# Reading an antibody interface on the DNA polymerase III epsilon subunit

The target is the epsilon subunit of DNA polymerase III from Bifidobacterium, or possibly one domain of it. The binder is an antibody Fv.

Target sequence: MYWDRYINRNNPRRIEPLDKPLDTYVMLDTETTGLHPEEGATIIEIGALLVTPGNENARPRFEQLVDPQRPLPEFISRLTGISDGMLRDKPTADAAMLRFHQWLDDVWPTGKPLTIIAHNAEFDIGFLDAAERAHDPDANEFDCRWLCTKEMSWELNPRKRHHRVSDLIVDYRIGDVEEHRALSDAIQEQMIYRALCREASMRGRWGRERVS

Starting binder: VH: DVQLQESGPSLVKPSQTLSLTCSVTGDTINVNGGSWIRKFPGNRLEYMGYVRTTRKIKYNPSLKSRISITRDTSKNQYYLDLNSVTTEDTATYYCANNDYEYWGQGTLVTVSA VL: DIVLTQSPATLSVTPGNSVSLSCRASQSVEDVLHWYQQKSHESPRLLIKFASTLASGIPSRFSGSGSGTDFTLSINSVETEDFGMYFCQQQGKKQWTFGGGTKLEIK

Folding the sequences together gives this model.
């Protein structure tokens, strides 16, 4: 069972097996102006939660609204509740990424490769990479190990038709409604990850060798 | 409490490589990244470069051909190498964490024939 | 390169009075401008981050304002421990730079 990936220009993308739940990671969610950074969509909110062994009651958090320097599409405003007015006085992507990097430097444990978990993680990592490159065209990709809870959900339950955050929070009795705000969604996604890990453990679905 | 301390030679000859170590001590929150800054005679500060938790490394373009910043997380240390030094590299060298709340005490390095 | 011009170069003040120090950027740096104090034989000390946010443990007599290109560090009722050098730094552009400093000295 392969549930994590590694993005690095100097170490090509890989899928590595997991023998047990990750115990140290950043749970990440982003809100954006659209689906595709290559078509001009940009980040408008970053939400993150540091998970380490024993920090259940005092997890470090990061939350930052980002000025896209253009009007939001109306459906984004309705979906997220984020208005142009809320974004007007917020940092642009360059300044927001600096704040995010400083937060990571402050809270991430030394000696561990940075590990990020997100739902549909290729989406969030892609937007972080785009923001990084817009600031510094010579920048490497956002160098981290990452895991996608959507892919994990598909591997565990391939017969489910729907694997969105809004579906899984109901399925695992985490909540009724996704708020579509970055930190709130990151918190729900962390609970989804825990539920998926419990399911994988109960079904003996860890490690390199599979029962077929 | 986090403490940073620079160590290395106080005198380096022109054309040699200046090598400094930043040692981080303190609580369980270790500096995954760090910065090097230098202060020239006359109170001019210059940012030299950083390494981040994401392993991103960035150098001041004016130094990019001569500078290397590396780290050893098992020792809680990061390093500065500055190649081909001249007398214009005489300065007090500081290490700091990336949000600059913690600085080393600084070490004066003189480049002299 | 973004040049940060600090003025005045030297400022003499009697303790108890208030002062303002200026930092001007050659291009906009948004609010990504930080202020440091450095006393003789000491390391720099972060005072203000992101133009106006007081760093941890810094007395409330220090405050920062401005955005874009014009920034001010204010010290309300200067104390004897405040004398020394003050530097601004920008991180709003690719090449991070420091200002030339303002020396705050006793009148």

The site spans a helical stretch from Asp94 to Val107, the loop after it, and an acidic segment around Asp136 and Asp143. All structures and binding effects here are computed estimates, not measurements.

Binder residues are labelled VH or VL, and all others are the target's. Numbering runs sequentially along each chain, not by an antibody scheme. Each variant is built on, and compared with, the best design so far. Its changes carry forward only if predicted binding improves.

## Around Asp105

Q: Does the variant with VH R55K, VH N98H and VL F50H improve predicted binding over the starting design?

A: No, predicted binding declines sharply. Originally, VH Arg55 forms a salt bridge with Asp143, VH Asn98 hydrogen-bonds to Asp105, and VL Phe50 rests against Arg99. The variant cannot be placed reliably, so its contacts are unknown.

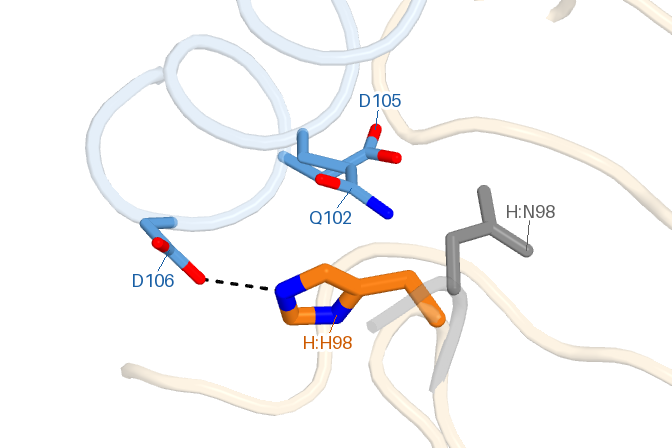
VH N98H near Gln102, Asp105 and Asp106, with the old side chain gray, the new one orange and target residues blue. These views use one predicted model apiece and draw its polar contacts as dashes; the text counts only contacts that most of the models share.

Q: Should the variant with VH T53D and VL E30D be expected to bind worse?

A: Yes, much worse. VH Thr53 hydrogen-bonds to Asp105 and touches Trp108, while VL Glu30 hydrogen-bonds to Thr92. No dependable binding arrangement emerges for the variant. An aspartate at VH 53 would plausibly repel Asp105.

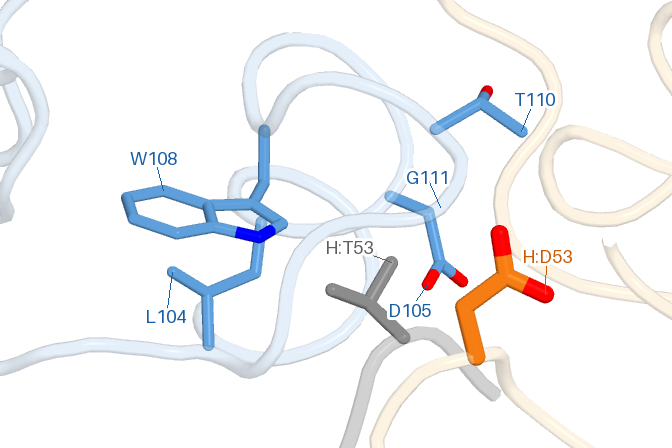
VH T53D beside Leu104, Asp105 and Trp108.

Q: Are VH T53F, VH R55E and VL E30S together predicted to help or hurt?

A: They hurt badly, and the model finds no convincing fit. Phenylalanine lacks the hydroxyl that VH Thr53 offers Asp105, glutamate reverses the charge facing Asp143, and serine may not reach Thr92. Their effects cannot be separated.

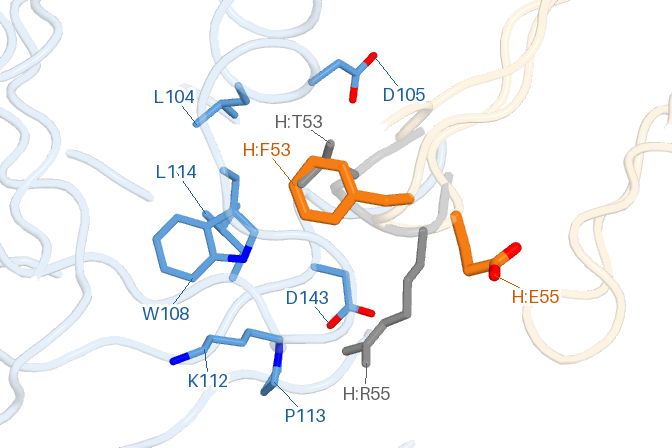
VH T53F and VH R55E with Asp105, Trp108, Leu114 and Asp143.

Q: Going by the predictions, should VH T53E with VH N98S be avoided?

A: Yes, expected binding drops steeply. Both original residues hydrogen-bond to Asp105. The new contacts are uncertain, but placing an acid beside that aspartate while shortening its other partner is a plausible cause.

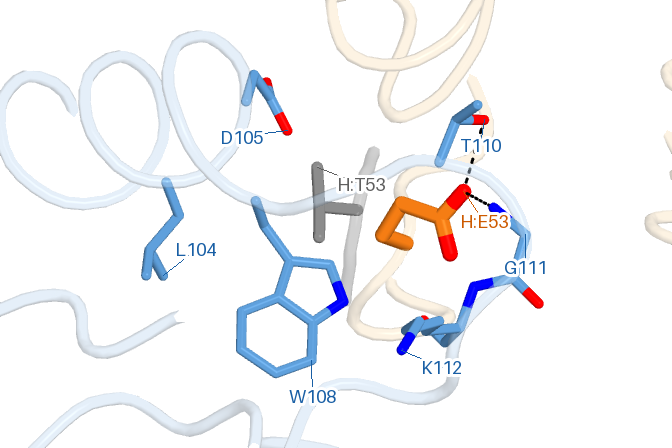
VH T53E near Asp105, Trp108 and Thr110.

Q: Does combining VH T53Q, VH D99E and VL F50Y improve predicted binding?

A: No, it is on a par, so the starting design stays. VH Gln53 keeps the backbone hydrogen bond to Asp105, loses the side-chain one, and bonds to Thr110 and the Trp108 backbone. VL Tyr50 still lies against Arg99 and adds a hydrogen bond to Gln102.

However, VH Asn32 loses Trp108. VH Asp99 sat near the like-charged Asp106, and glutamate there approaches Asp105 as well. Gains and losses may cancel.

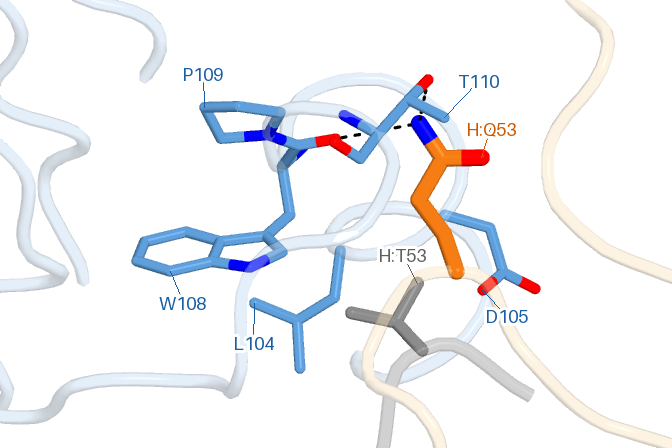
VH T53Q among Asp105, Trp108 and Thr110.

## The VH loops and the acidic segment

Q: Is the variant with VH T54Y, VH K56R and VL F50Q expected to bind worse?

A: Yes, far worse. Beforehand, VH Thr54 sits against His101 and Phe142, VH Lys56 pairs with Glu132, and VL Phe50 covers Arg99. The variant has no trustworthy placement. Crowding by tyrosine or loss of the phenyl ring could contribute.

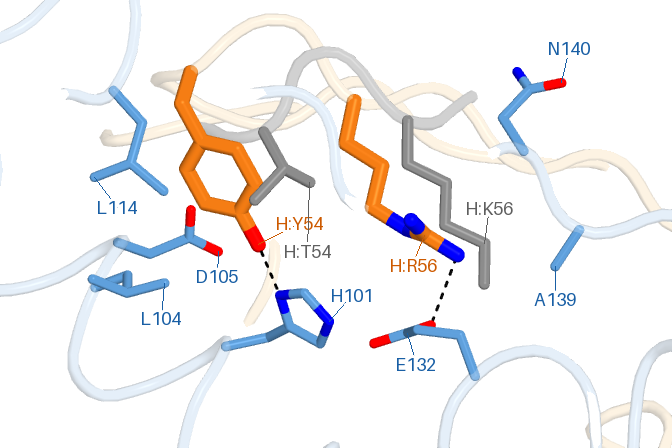
VH T54Y and VH K56R near His101, Leu104, Glu132 and Ala139.

Q: In the model, do VH K56R, VH I57T and VL G92L help or hurt?

A: They help, and all three carry forward. Where lysine paired with Glu132, VH Arg56 also bridges to Asp136 and touches Ala139. Its broad, positively charged tip probably suits these clustered acids.

VL Leu92 meets Asp94 and Ala95, where glycine made no lasting contact. VH 57 stays off the target either way. The credit belongs to the combination.

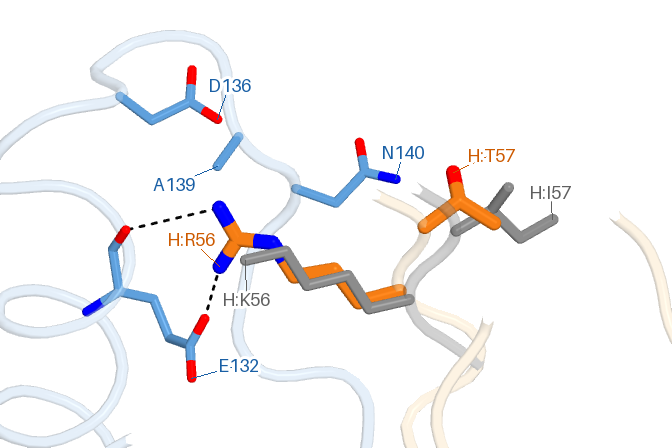
VH K56R and VH I57T with Glu132, Asp136, Ala139 and Asn140.

Q: Do the predictions argue against combining VH N30H, VH T53F and VH R55E?

A: Yes, modelled binding falls heavily. VH Asn30 hydrogen-bonds to the backbone of Asp106 and Trp108, whereas histidine makes no stable contact. VH Phe53 lies against Leu104, Trp108 and Leu114 but loses the hydrogen bonds to Asp105, as does VH Asn98. VH Glu55 gives up arginine's faint contact with Asp143. Nonpolar contact apparently cannot replace this polar network.

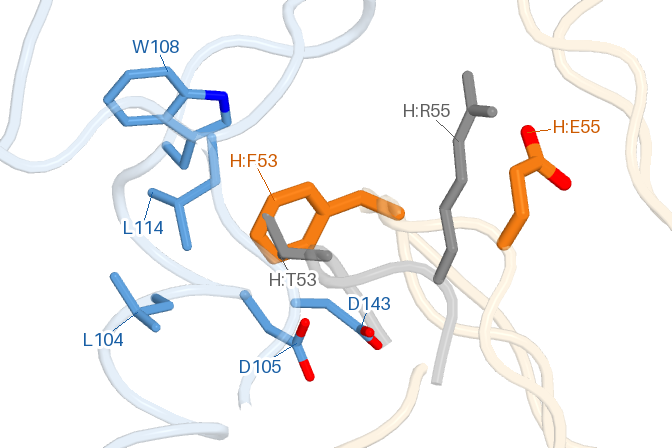
VH T53F and VH R55E beside Leu104, Asp105, Trp108 and Asp143.

Q: Does the variant with VH N30H, VH R56K and VL Q95T show better predicted binding?

A: No, it declines. VH His30 merely touches Pro109, losing asparagine's backbone hydrogen bonds. VH Lys56 only grazes Asn140, without arginine's salt bridges to Glu132 and Asp136. VL 95 has no lasting contact before or after, so the VH changes are the likelier causes.

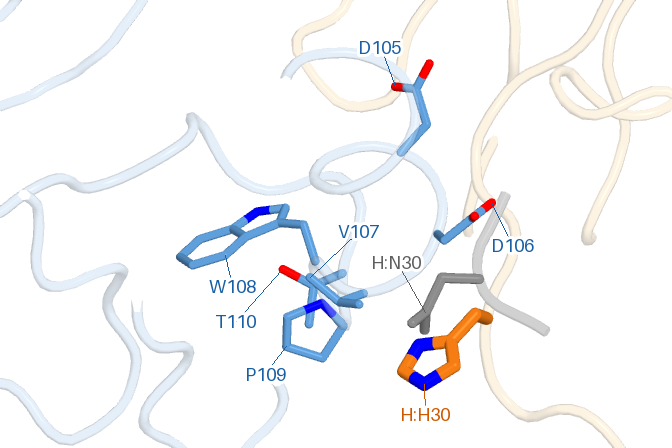
VH N30H near Asp106, Trp108 and Pro109.

Q: Should VH N30Y, VH T54K and VL V32I together be expected to weaken binding?

A: Yes, greatly. The original residues contact the Trp108 loop, Phe142 and Ala95, respectively. Each replacement is larger and might crowd its partner, but the predicted complex is too uncertain to tell.

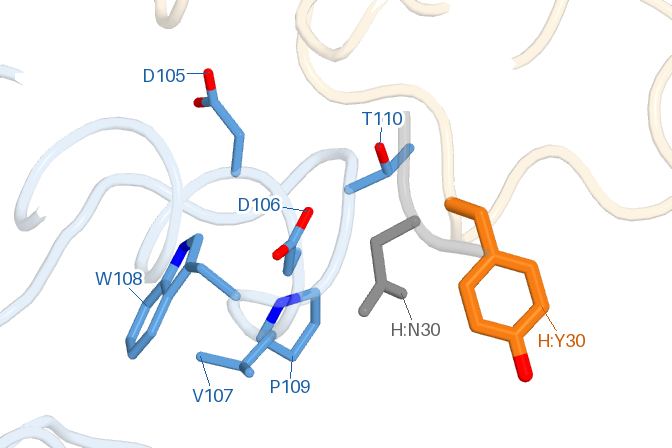
VH N30Y with Asp106, Val107, Trp108 and Pro109.

Q: Is the combination of VH N32T, VH R52D and VL V32H predicted to help or hurt?

A: It hurts severely, leaving no reliable picture of the complex. VH Asn32 had bonded to the Trp108 backbone, VH Arg52 lay against His101 and Asp105, and VL Val32 touched Ala95. Swapping a positive charge for a negative one beside Asp105 is a reasonable suspect.

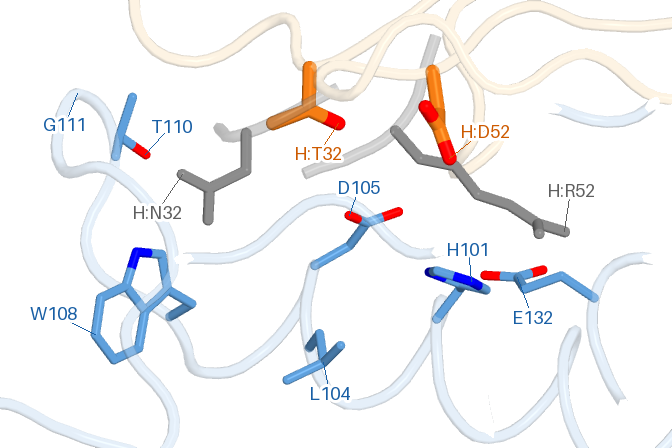
VH N32T and VH R52D near His101, Asp105 and Trp108.

Q: Should VH T53W with VL F50L be avoided on predicted binding?

A: Yes, the drop is large, and the new contacts cannot be established. Tryptophan may be too bulky for threonine's place among Asp105, Trp108 and Leu114. Leucine lacks the flat ring that VL Phe50 lays against Leu98 and Arg99.

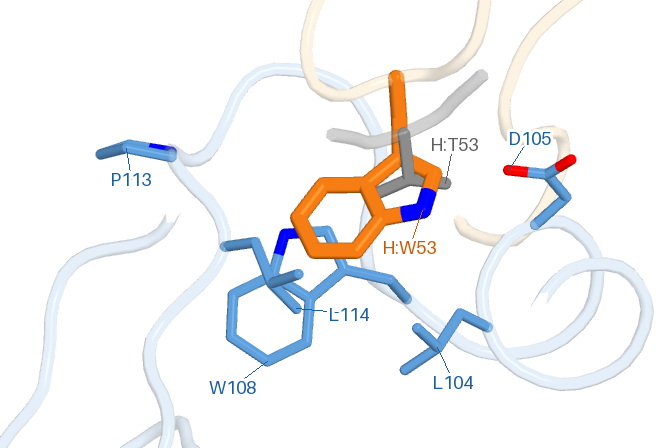
VH T53W, overlaid on the earlier design's pose, with Asp105, Trp108 and Leu114.

## The helix face and its surroundings

Q: Do VL Q91L and VL W96Y improve predicted binding?

A: Yes, it improves, and both changes are kept. VL Gln91 rested against Leu98, while VL Trp96 had no persistent contact in the best design so far. Both replacements only brush Leu98, which does little to explain the gain. The effect may be indirect: VH Thr54 gains contact with His101, and the VH Arg55 backbone bonds to Asn140.

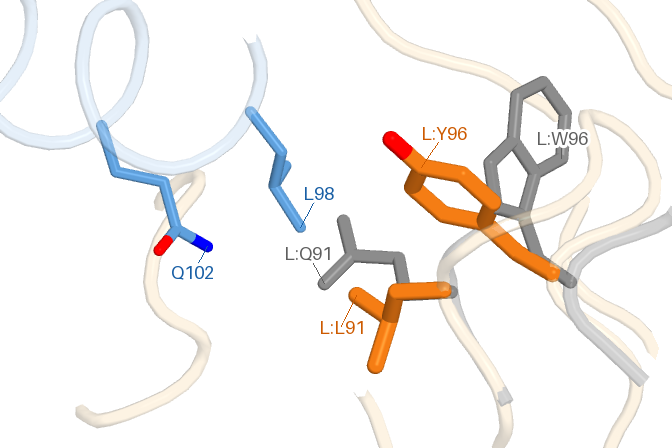
VL Q91L and VL W96Y near Leu98 and Gln102.

Q: Is the variant with VH R52Y, VH R55Y and VH N98Y expected to bind worse?

A: Yes, worse than the best design so far. VH Tyr52 still touches His101 but lacks arginine's salt bridge to Asp105. VH Tyr55 loses the bridge to Asp143 and the bond to Asn140. VH Tyr98 hydrogen-bonds to Asp106 instead of Asp105. The rings probably fail to compensate for lost charge pairing on this acidic surface.

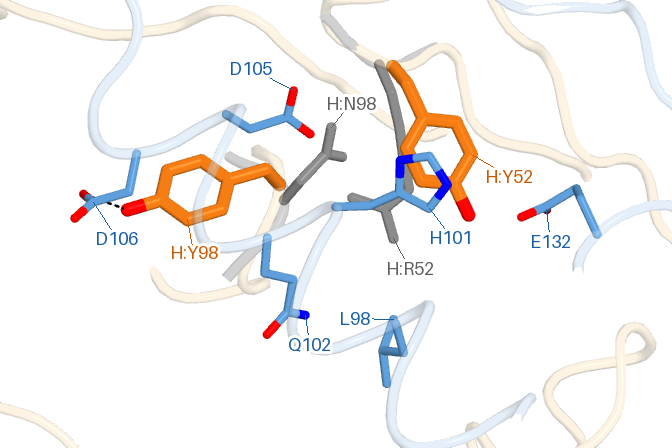
VH N98Y and VH R52Y with His101, Gln102, Asp105 and Asp106.

Q: Do VH T54I, VL F50Q and VL Y96F help or hurt predicted binding?

A: They hurt greatly. VH Ile54 adds Leu104 and Leu114 to threonine's contacts with His101 and Phe142. But VL Gln50 loses Leu98 and scarcely reaches Arg99, and VL Phe96 loses tyrosine's light contact with Leu98. VH Asn98 also loses its backbone bond to Gln102. A looser hold on the helix may outweigh the extra packing.

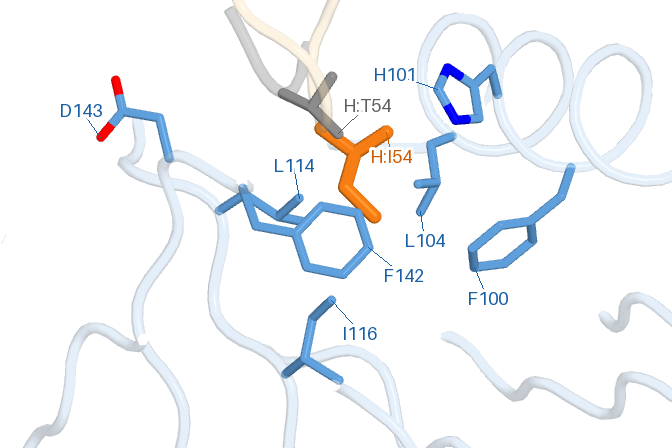
VH T54I among His101, Leu104, Leu114 and Phe142.

Q: Judging by the model, should VH D99S, VL E30S and VL T53E be avoided?

A: No, they boost predicted binding, and all three carry forward. VH Ser99 replaces a like-charge encounter with Asp106 by a hydrogen bond. VL Glu53 forms a salt bridge to Arg99, where threonine made no lasting contact. VL Ser30 gives up glutamate's bonds to Thr92, and VH Arg52 loses its Asp105 salt bridge while gaining His135. Better charge matching is a plausible explanation, though no change is tested alone.

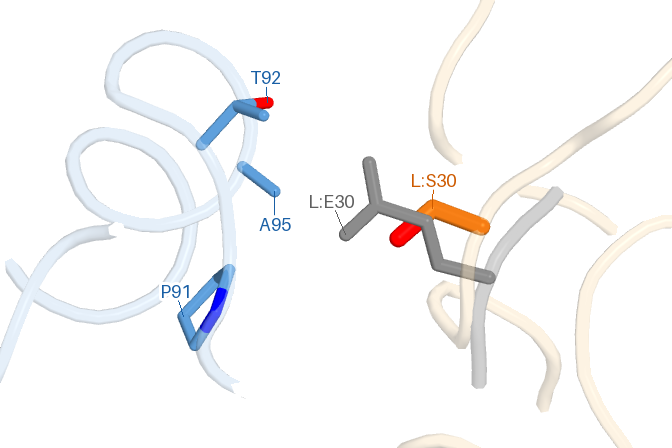
VL E30S near Pro91, Thr92 and Ala95.

Q: Does the variant with VH T53S, VH R55G and VH R56S have better predicted binding?

A: No, it declines steeply. VH Ser53 keeps the hydrogen bonds to Asp105 but loses Trp108. In the best design so far, VH Arg55 touches Asn10, while VH Arg56 contacts Ala139 and pairs with Asp143. Glycine and serine keep none of those contacts, so the trimmed loop probably has too little reach and positive charge.

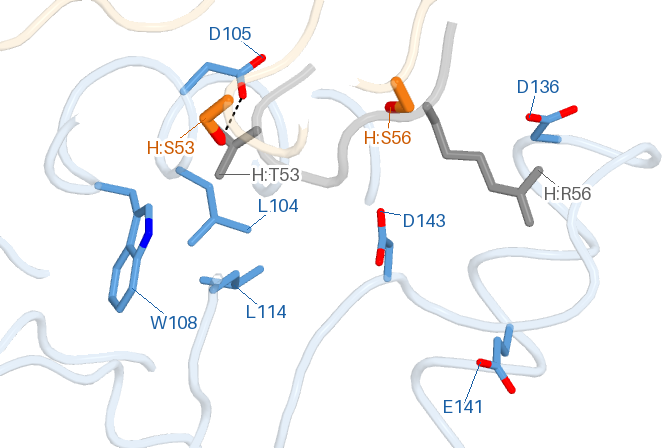
VH T53S and VH R56S with Asp105, Trp108, Asp136 and Asp143.

## The whole interface

The best design overall carries VH K56R, I57T and D99S, with VL E30S, T53E, Q91L, G92L and W96Y. It is predicted to bind far better than the starting design, and its interface is modelled with confidence.

Final binder: VH: DVQLQESGPSLVKPSQTLSLTCSVTGDTINVNGGSWIRKFPGNRLEYMGYVRTTRRTKYNPSLKSRISITRDTSKNQYYLDLNSVTTEDTATYYCANNSYEYWGQGTLVTVSA VL: DIVLTQSPATLSVTPGNSVSLSCRASQSVSDVLHWYQQKSHESPRLLIKFASELASGIPSRFSGSGSGTDFTLSINSVETEDFGMYFCQQLLKKQYTFGGGTKLEIK

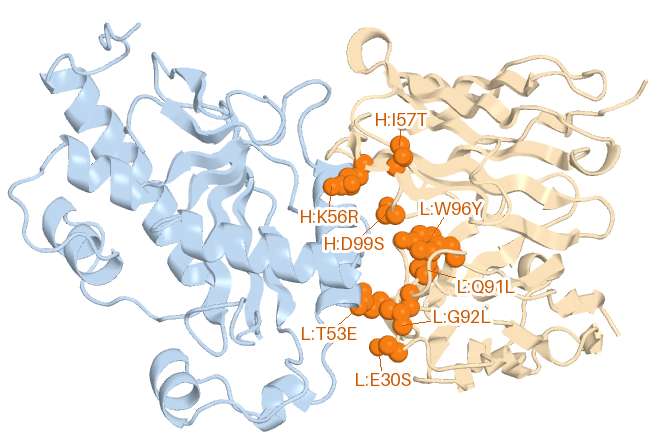
The final complex, with the target pale blue, the binder pale orange and side chains that differ from the start as orange spheres.

Because changes come in groups, preferences at single positions are inferences. The predictions favor neutral hydrogen-bonding side chains around Asp105 and Asp106: threonine at VH 53, asparagine at VH 98 and serine at VH 99. They also favor asparagines at VH 30 and 32 for the backbone of the Trp108 loop, and threonine at VH 54 against Phe142.

Charges should complement the surface. Arginine at VH 52 lies by His101 and Asp105, while VH Arg56 and VH Lys58 meet Asp143 and Asp136. The target's Arg99 calls for the opposite charge, supplied by VL Asp31 and VL Glu53, along with phenylalanine or perhaps tyrosine at VL 50.

The predictions discourage acids facing Asp105, large rings at VH 30 or 53, removing the VH arginines, and giving up the six-membered ring at VL 50.